Designing a minibinder against the ferric uptake regulation protein

The target is the ferric uptake regulation protein, a bacterial regulator of iron uptake genes. Its site combines helices and loops, which a 74-residue minibinder meets with its own second and third helices.

Target sequence: MEHYRDIGFKLTPQRIAILDFLEGHKGHPTAEDVYKAVVKRFPTMSFATVYNTLQALKERGRVAELSIDPGKRRFDPGREPHHHLVCTGCRRIVDIHRSYKLPVSEKERAGFDITGNHVEFHGRCPSCKKKLLSAV

Starting binder sequence: MPEYIRELFEELARLRRRFEDPGSRSRRDARRFYEVASELYRYEMRYGDFSRADRRFLRDSVDDIEDIAYDLLN

The two are predicted to dock like this:
Amino acid sequence: MEHYRDIGFKLTPQRIAILDFLEGHKGHPTAEDVYKAVVKRFPTMSFATVYNTLQALKERGRVAELSIDPGKRRFDPGREPHHHLVCTGCRRIVDIHRSYKLPVSEKERAGFDITGNHVEFHGRCPSCKKKLLSAV
Amino acid sequence: MPEYIRELFEELARLRRRFEDPGSRSRRDARRFYEVASELYRYEMRYGDFSRADRRFLRDSVDDIEDIAYDLLN
Repeated sequence: MEHYRDIGFKLTPQRIAILDFLEGHKGHPTAEDVYKAVVKRFPTMSFATVYNTLQALKERGRVAELSIDPGKRRFDPGREPHHHLVCTGCRRIVDIHRSYKLPVSEKERAGFDITGNHVEFHGRCPSCKKKLLSAV
Repeated sequence: MPEYIRELFEELARLRRRFEDPGSRSRRDARRFYEVASELYRYEMRYGDFSRADRRFLRDSVDDIEDIAYDLLN
């Protein structure tokens, strides 16, 4: 259960429903996916409310916006740093839940105190790889 | 930008002005606000071609009006 204090806007029952969906969801929903799920419980829910709530959460670091596919924005409600595999064929996203210790030389560090990283791997998933082999 | 999207931005501007005065707020305008804002956000999500100024205007309008509109309808 999350404490919703300091979200930066009024916590209405409709906005709480959006937050509850995101807390329980294991995937990377689009704003439309969230809307379709919550409108079943709250028929008066507007898409504007859903989208604006997601943007506010992004601004506060509670979700990340994934702009992997043009015209299709997904939201990652994960709270812990994690990494992604992204299929270049079908845009499937697979989470990687481990830490990577990536060496950065003293010169490359440029005096920064490095506190973390986000790694995104690009390639073809098994299904898309099979399709490419079949087309050759 | 399609003409109908420009018209929706103009309507949002008119709705914003009506919501600035508590005496001119109405349930009809609250419902229309939600319709207009939702259409603009769906268009942006699909095509992503709003200018920074237009995107900010939409976001600021929703931030300013949404709670008022919610209270009017609930």

The site includes a stretch of target residues from T44 to E59, with aromatic F47 and Y51, small A48, and polar S46, T49 and N52. Target K10, R15, E32 and E59 supply charges. Every structure here is predicted, and every effect is computed from the modelled interface rather than measured. Each design is made from and compared with the reference, the best design so far, which at first is the starting binder.

The first design swaps Y to R at position 41 and Y to F at position 70. Binder Y41, in helix 2, rests against target F47, A48 and Y51 and hydrogen-bonds to N52, while binder Y70, in helix 3, touches target Q14. In which direction, if any, does binding change?

Result: Downward; predicted binding deteriorates. The variant cannot be placed reliably, so its contacts are unknown. A charged arginine may suit the aromatic patch poorly, but the swaps cannot be judged separately.

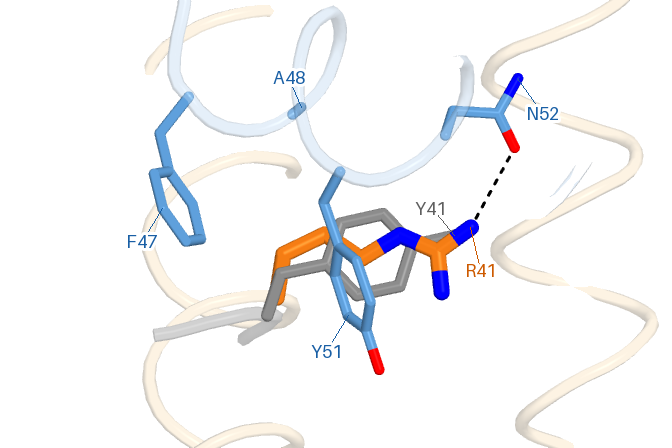
Y to R at position 41 beside target F47, A48, Y51 and N52, with the old side chain gray, the new one orange and target residues blue. Dashes in these pictures mark polar contacts in a single prediction; the description keeps to bonds found in a majority of the models.

Binder S38, in helix 2, hydrogen-bonds to the backbone of target F47 and A48, while binder R55, in helix 3, has no lasting contact. Should S to M at position 38 and R to W at position 55 go into the affinity-maturation round?

Result: No; the pair is predicted to undermine binding. No dependable bound arrangement emerges. Methionine is longer than serine and lacks its hydroxyl, a plausible problem so near the target backbone, although the tryptophan may also contribute.

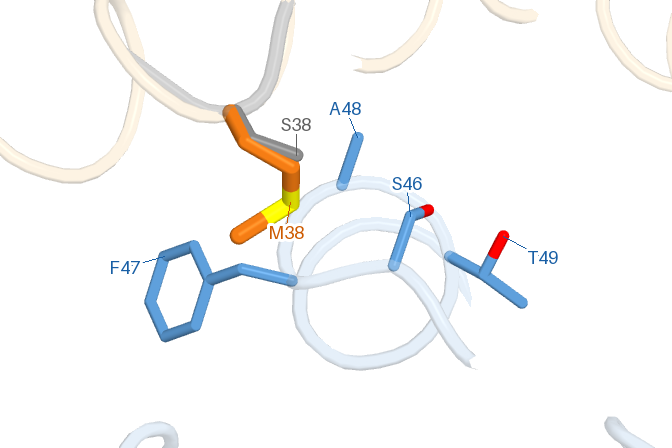
S to M at position 38, overlaid on the reference pose, with target S46, F47, A48 and T49.

The next design swaps Y to F at position 41 and M to Q at position 45. Both old residues lie in helix 2 against target F47 and Y51, and the tyrosine also touches target A48 and hydrogen-bonds to N52. Is it worth synthesizing for tighter binding?

Result: Yes, likely; predicted binding improves, and this becomes the reference. Binder F41 keeps the packing against target F47, A48 and Y51, while binder Q45 touches Y51. Target N52 loses its hydrogen bonds from binder positions 41 and 59. The ring seems to matter more than its hydroxyl, though neither swap can claim the gain alone.

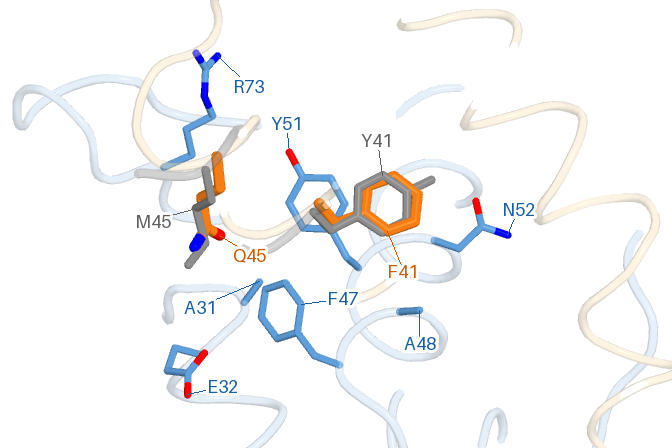
Y to F at position 41 and M to Q at position 45, with target residues including F47, A48, Y51 and N52.

Binder V62, in helix 3, sits against target N52. Does V to R at position 62 reduce affinity, raise it or leave it as is?

Result: It greatly reduces predicted affinity, and the binder's placement becomes uncertain. A long, charged side chain probably cannot fit where the compact valine sits.

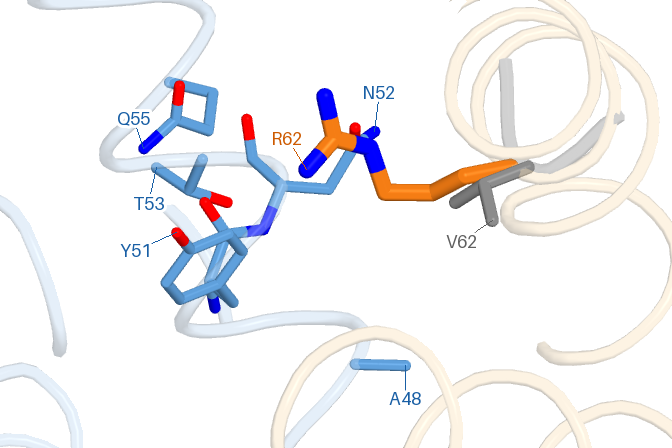
V to R at position 62, overlaid on the reference pose, with target A48, Y51, N52, T53 and Q55.

In the reference, binder S38 hydrogen-bonds to the backbone of target A48. A colleague asks whether S to A at position 38 makes binding poorer or stronger. What would you say?

Result: Binding is predicted to be poorer, with no trustworthy model of the complex. Alanine adds no bulk, so the missing hydroxyl and its hydrogen bond are the likely cause.

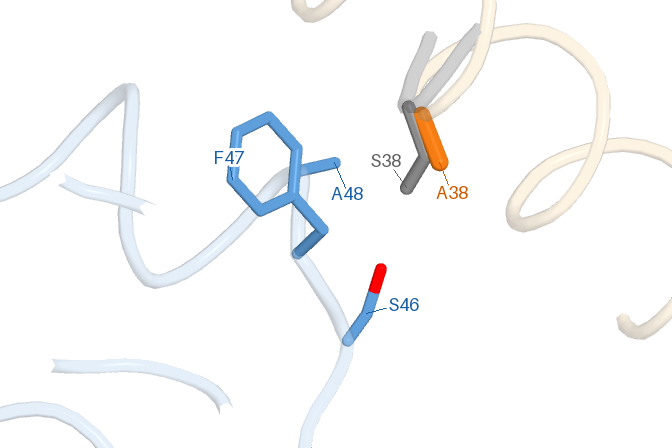
S to A at position 38, with target S46, F47 and A48.

Binder D71, in helix 3, forms a salt bridge with target K10. Can you order D to E at position 71 without worrying about losing binding?

Result: Yes, binding is expected to hold about steady, and the reference stays. Binder E71 only grazes target K10, while binder R59 regains its hydrogen bond to target N52. These changes may offset each other, or the salt bridge may matter little.

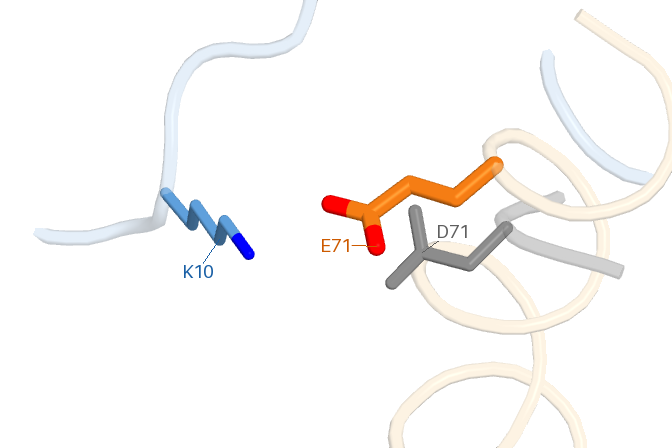
D to E at position 71, with target K10.

Consider F to Y at position 41, R to Q at position 59 and Y to F at position 70. Binder F41 covers the target's aromatic patch, and binder Y70 meets target Q14. Binder R59, in helix 3, touches target Q55 and forms a salt bridge with target E59. Which way, if any, does binding move?

Result: Downward; modelled binding deteriorates, and the new contacts cannot be read reliably. Neutral glutamine cannot keep the salt bridge, which may contribute, but none of these swaps is isolated.

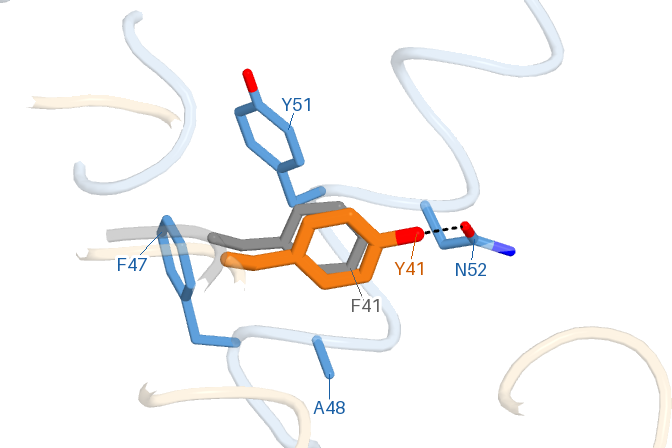
F to Y at position 41, with target F47, A48, Y51 and N52.

Binder R42, in helix 2, forms a salt bridge with target E32 and leans on F47, while binder Q45 touches target Y51. Should R to L at position 42 and Q to I at position 45 go into affinity maturation?

Result: No; together they severely undermine predicted binding, leaving no convincing bound position. Leucine cannot pair with the charge of target E32, a likely cost, and the branched isoleucine may add to it.

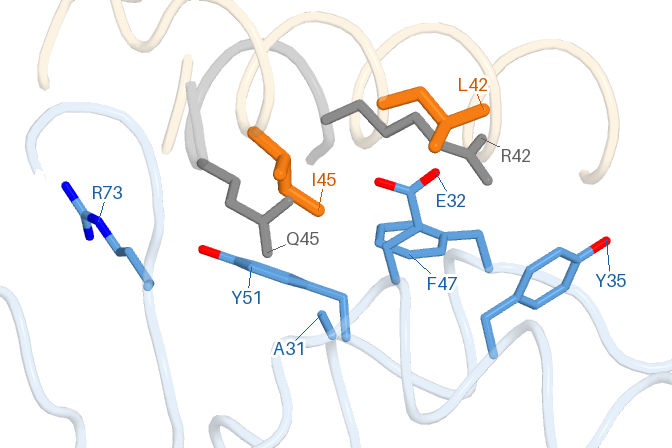
Q to I at position 45 and R to L at position 42, with target residues including E32, Y35, F47 and Y51.

Another design swaps F to L at position 19, D to L at position 54 and D to L at position 63. Binder F19 (helix 1) and D54 (helix 3) make no consistent target contact, while binder D63 (helix 3) hydrogen-bonds to target N52. Is it worth making if the goal is tighter binding?

Result: Yes, likely; computed binding improves, and all three swaps enter the reference. Binder L19 and L54 still lack lasting contacts, and L63 just brushes target R15 and N52. Binder S38 now rests against target F47, and binder R59 hydrogen-bonds to target N52. However, binder E66 loses its hydrogen bond to target T49, and binder D67 its contacts with target K10 and R15. The helices may settle differently, but the contacts do not reveal which swap helps.

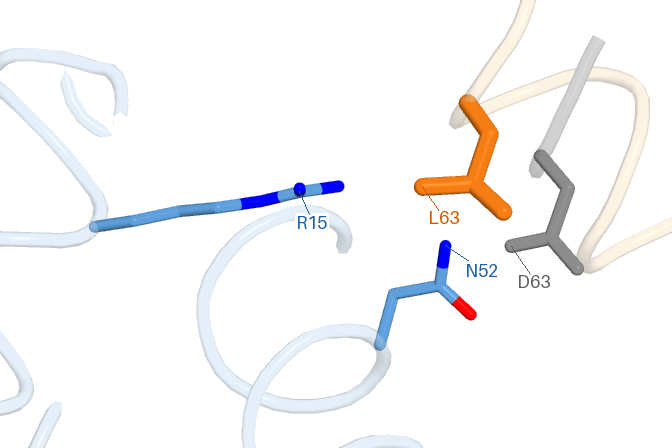
D to L at position 63, with target R15 and N52.

Binder R42 pairs with target E32 and touches F47, and binder V62 lies against target N52. Do R to D at position 42 and V to F at position 62 together reduce affinity or raise it?

Result: They sharply reduce predicted affinity, and the binding geometry is unresolved. Aspartate may repel target E32, phenylalanine may crowd target N52, or both.

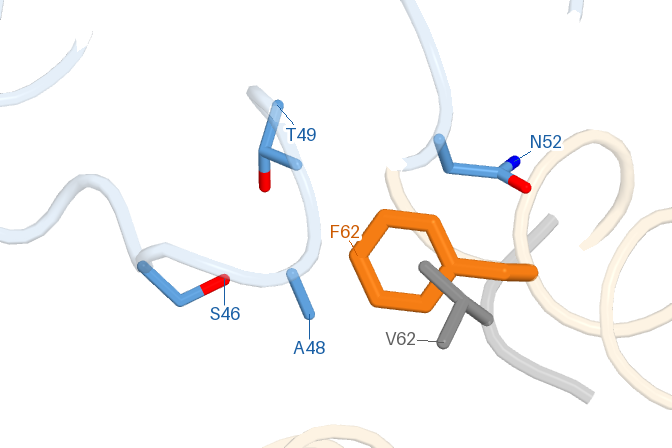
V to F at position 62, with target S46, A48, T49 and N52.

Binder F41 now contacts target F47, A48, Y51 and N52. One colleague thinks F to I at position 41 weakens binding, and another disagrees. Whom does the prediction support?

Result: The first; expected binding is weaker. Binder I41 still meets target F47, A48 and Y51 but no longer N52. Binder R59 loses its hydrogen bonding to target N52, and binder S38 its packing against target F47, although binder E66 and D67 regain target T49 and R15, respectively. A flat ring probably fills this patch better than a branched chain.

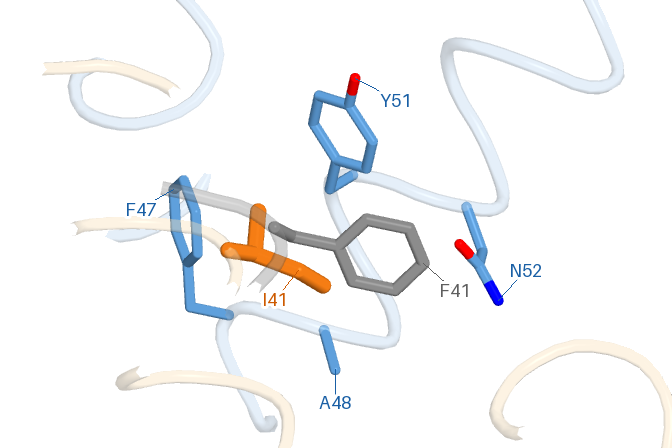
F to I at position 41, with target F47, A48, Y51 and N52.

Binder Y34, in helix 2, rests on S46 in a target loop. Can you order Y to L at position 34 without fear of losing binding?

Result: Yes, binding is predicted to improve greatly, and this becomes the reference. Binder L34 still touches target S46. Binder Y70 gains hydrogen bonds to that serine's side chain and backbone, while binder E66 trades its salt bridge with target R15 for a hydrogen bond to target T49. The smaller leucine may give helix 3 room to approach the loop.

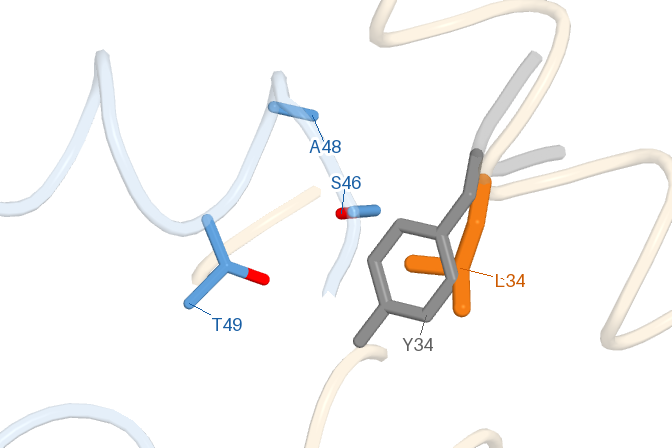
Y to L at position 34, with target S46, A48 and T49.

Binder S38 touches target F47 and hydrogen-bonds to the backbone there and at A48. For S to T at position 38, what is the direction of any change in binding?

Result: Downward; computed binding deteriorates. Binder T38 hydrogen-bonds to target S46 and the A48 backbone, but no longer to the F47 backbone. Binder F41 also loses target F47, and binder Y70 its bond to the side chain of target S46. The extra methyl group seems to disturb a close fit.

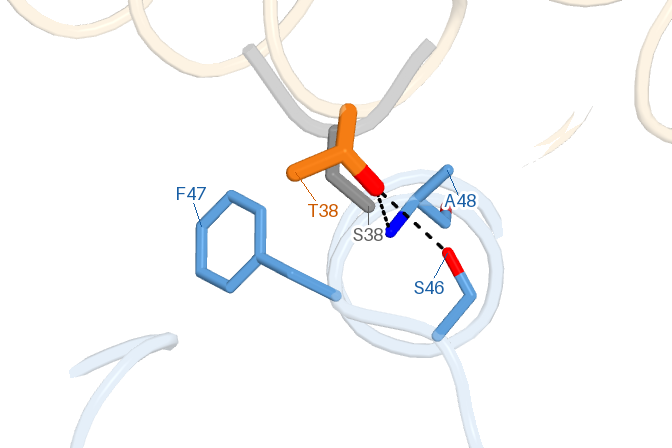
S to T at position 38, with target S46, F47 and A48.

Take L to S at position 34, R to H at position 59 and E to Q at position 66. Binder L34 touches target S46, binder R59 engages target N52, Q55 and E59, and binder E66, in helix 3, hydrogen-bonds to target T49. Do these swaps belong in affinity maturation?

Result: No; they are predicted to undermine binding badly. Binder S34 scarcely reaches target S46 and A48. Binder H59 hydrogen-bonds to target N52 but lacks the salt bridge, and binder Q66 keeps the bond to target T49. Binder Y70 loses its hydrogen bonds to target S46 and T49. Losses at the loop and at target E59 plausibly combine, with each swap's share unknown.

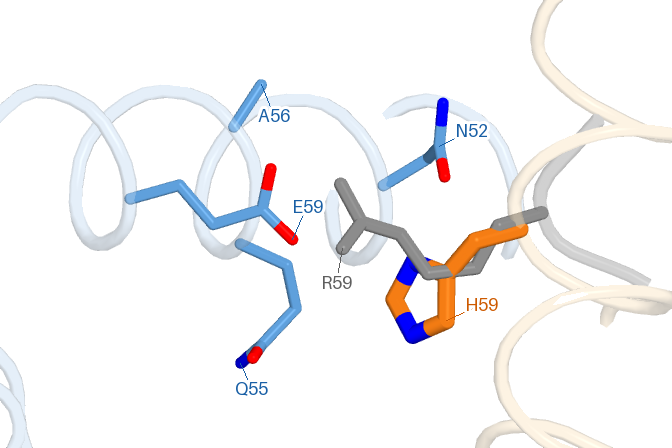
R to H at position 59, with target N52, Q55, A56 and E59.

Binder R42 and R59 form salt bridges with target E32 and E59, respectively, alongside their packing contacts. Is a design with R to E at position 42 and R to N at position 59 worth synthesizing for tighter binding?

Result: No, it is expected to bind far worse, and no credible complex emerges. Reversing one positive charge and removing the other probably leaves both target glutamates without partners.

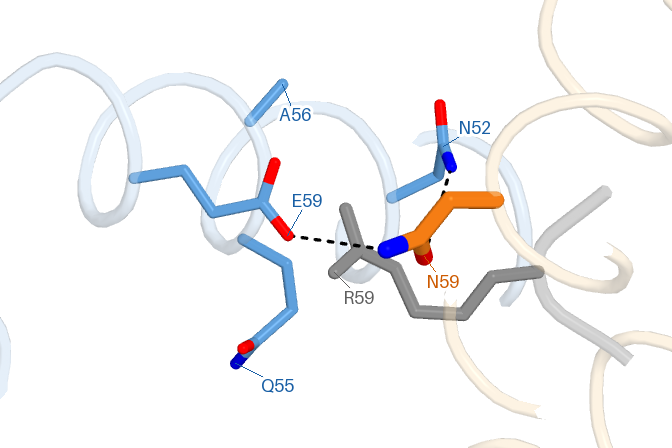
R to N at position 59, with target N52, Q55, A56 and E59.

This design swaps R to M at position 42, D to R at position 67 and Y to Q at position 70. Binder R42 engages target E32 and F47, binder D67 in helix 3 pairs with target K10, and binder Y70 meets target Q14, S46 and T49. Is affinity reduced, raised or unchanged?

Result: Predicted affinity is steeply reduced, and the binder's position is too uncertain to assign contacts. Lost salt bridges, repulsion from target K10 and the missing tyrosine ring could all contribute.

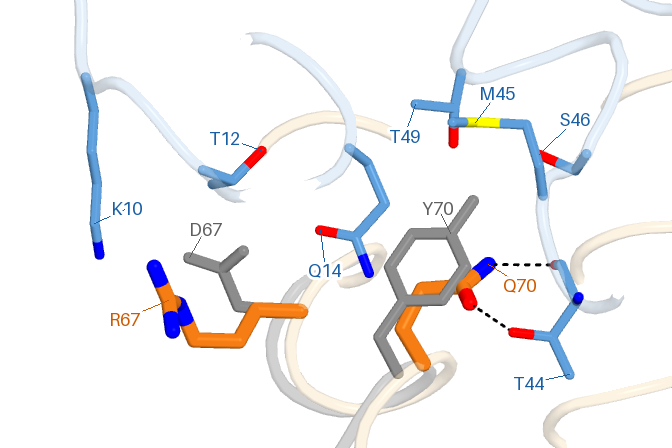
Y to Q at position 70 and D to R at position 67, with target residues including K10, Q14, S46 and T49.

The best design overall is the reference produced by Y to L at position 34, and it is predicted to bind far better than the start. It also carries F41, Q45, L19, L54 and L63, and its interface is modelled with confidence.

Final binder sequence: MPEYIRELFEELARLRRRLEDPGSRSRRDARRFLEVASELFRYEQRYGDFSRALRRFLRDSVLDIEDIAYDLLN

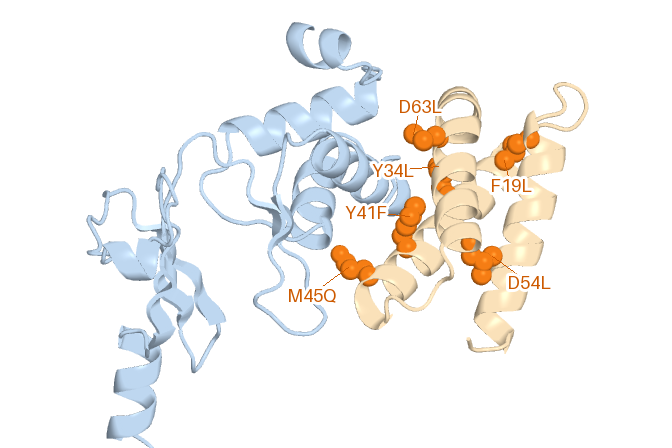
The whole final complex, with the target pale blue, the binder pale orange and side chains that differ from the start as orange spheres.

On binder helix 2, the predictions favor leucine over tyrosine at position 34 beside target S46, serine at 38 against the target backbone, and phenylalanine at 41 on target F47, A48 and Y51. Single swaps support each of these. Binder R42 opposite target E32 also appears important, though it is only ever changed alongside other residues. Binder Q45 and the leucines at 19, 54 and 63 are likewise supported only in combination.

On binder helix 3, the favored design has arginine at 59 facing target E59, compact valine at 62 against target N52, acidic residues at 66 and 67 near target T49 and K10, and tyrosine at 70 bonding to target S46 and T49. Of these positions, only 62 is tested alone. The predictions argue against removing the hydroxyl or adding bulk at binder position 38, giving up the ring at 41, placing a large side chain at 62, and stripping the positive charges that face the target's glutamates.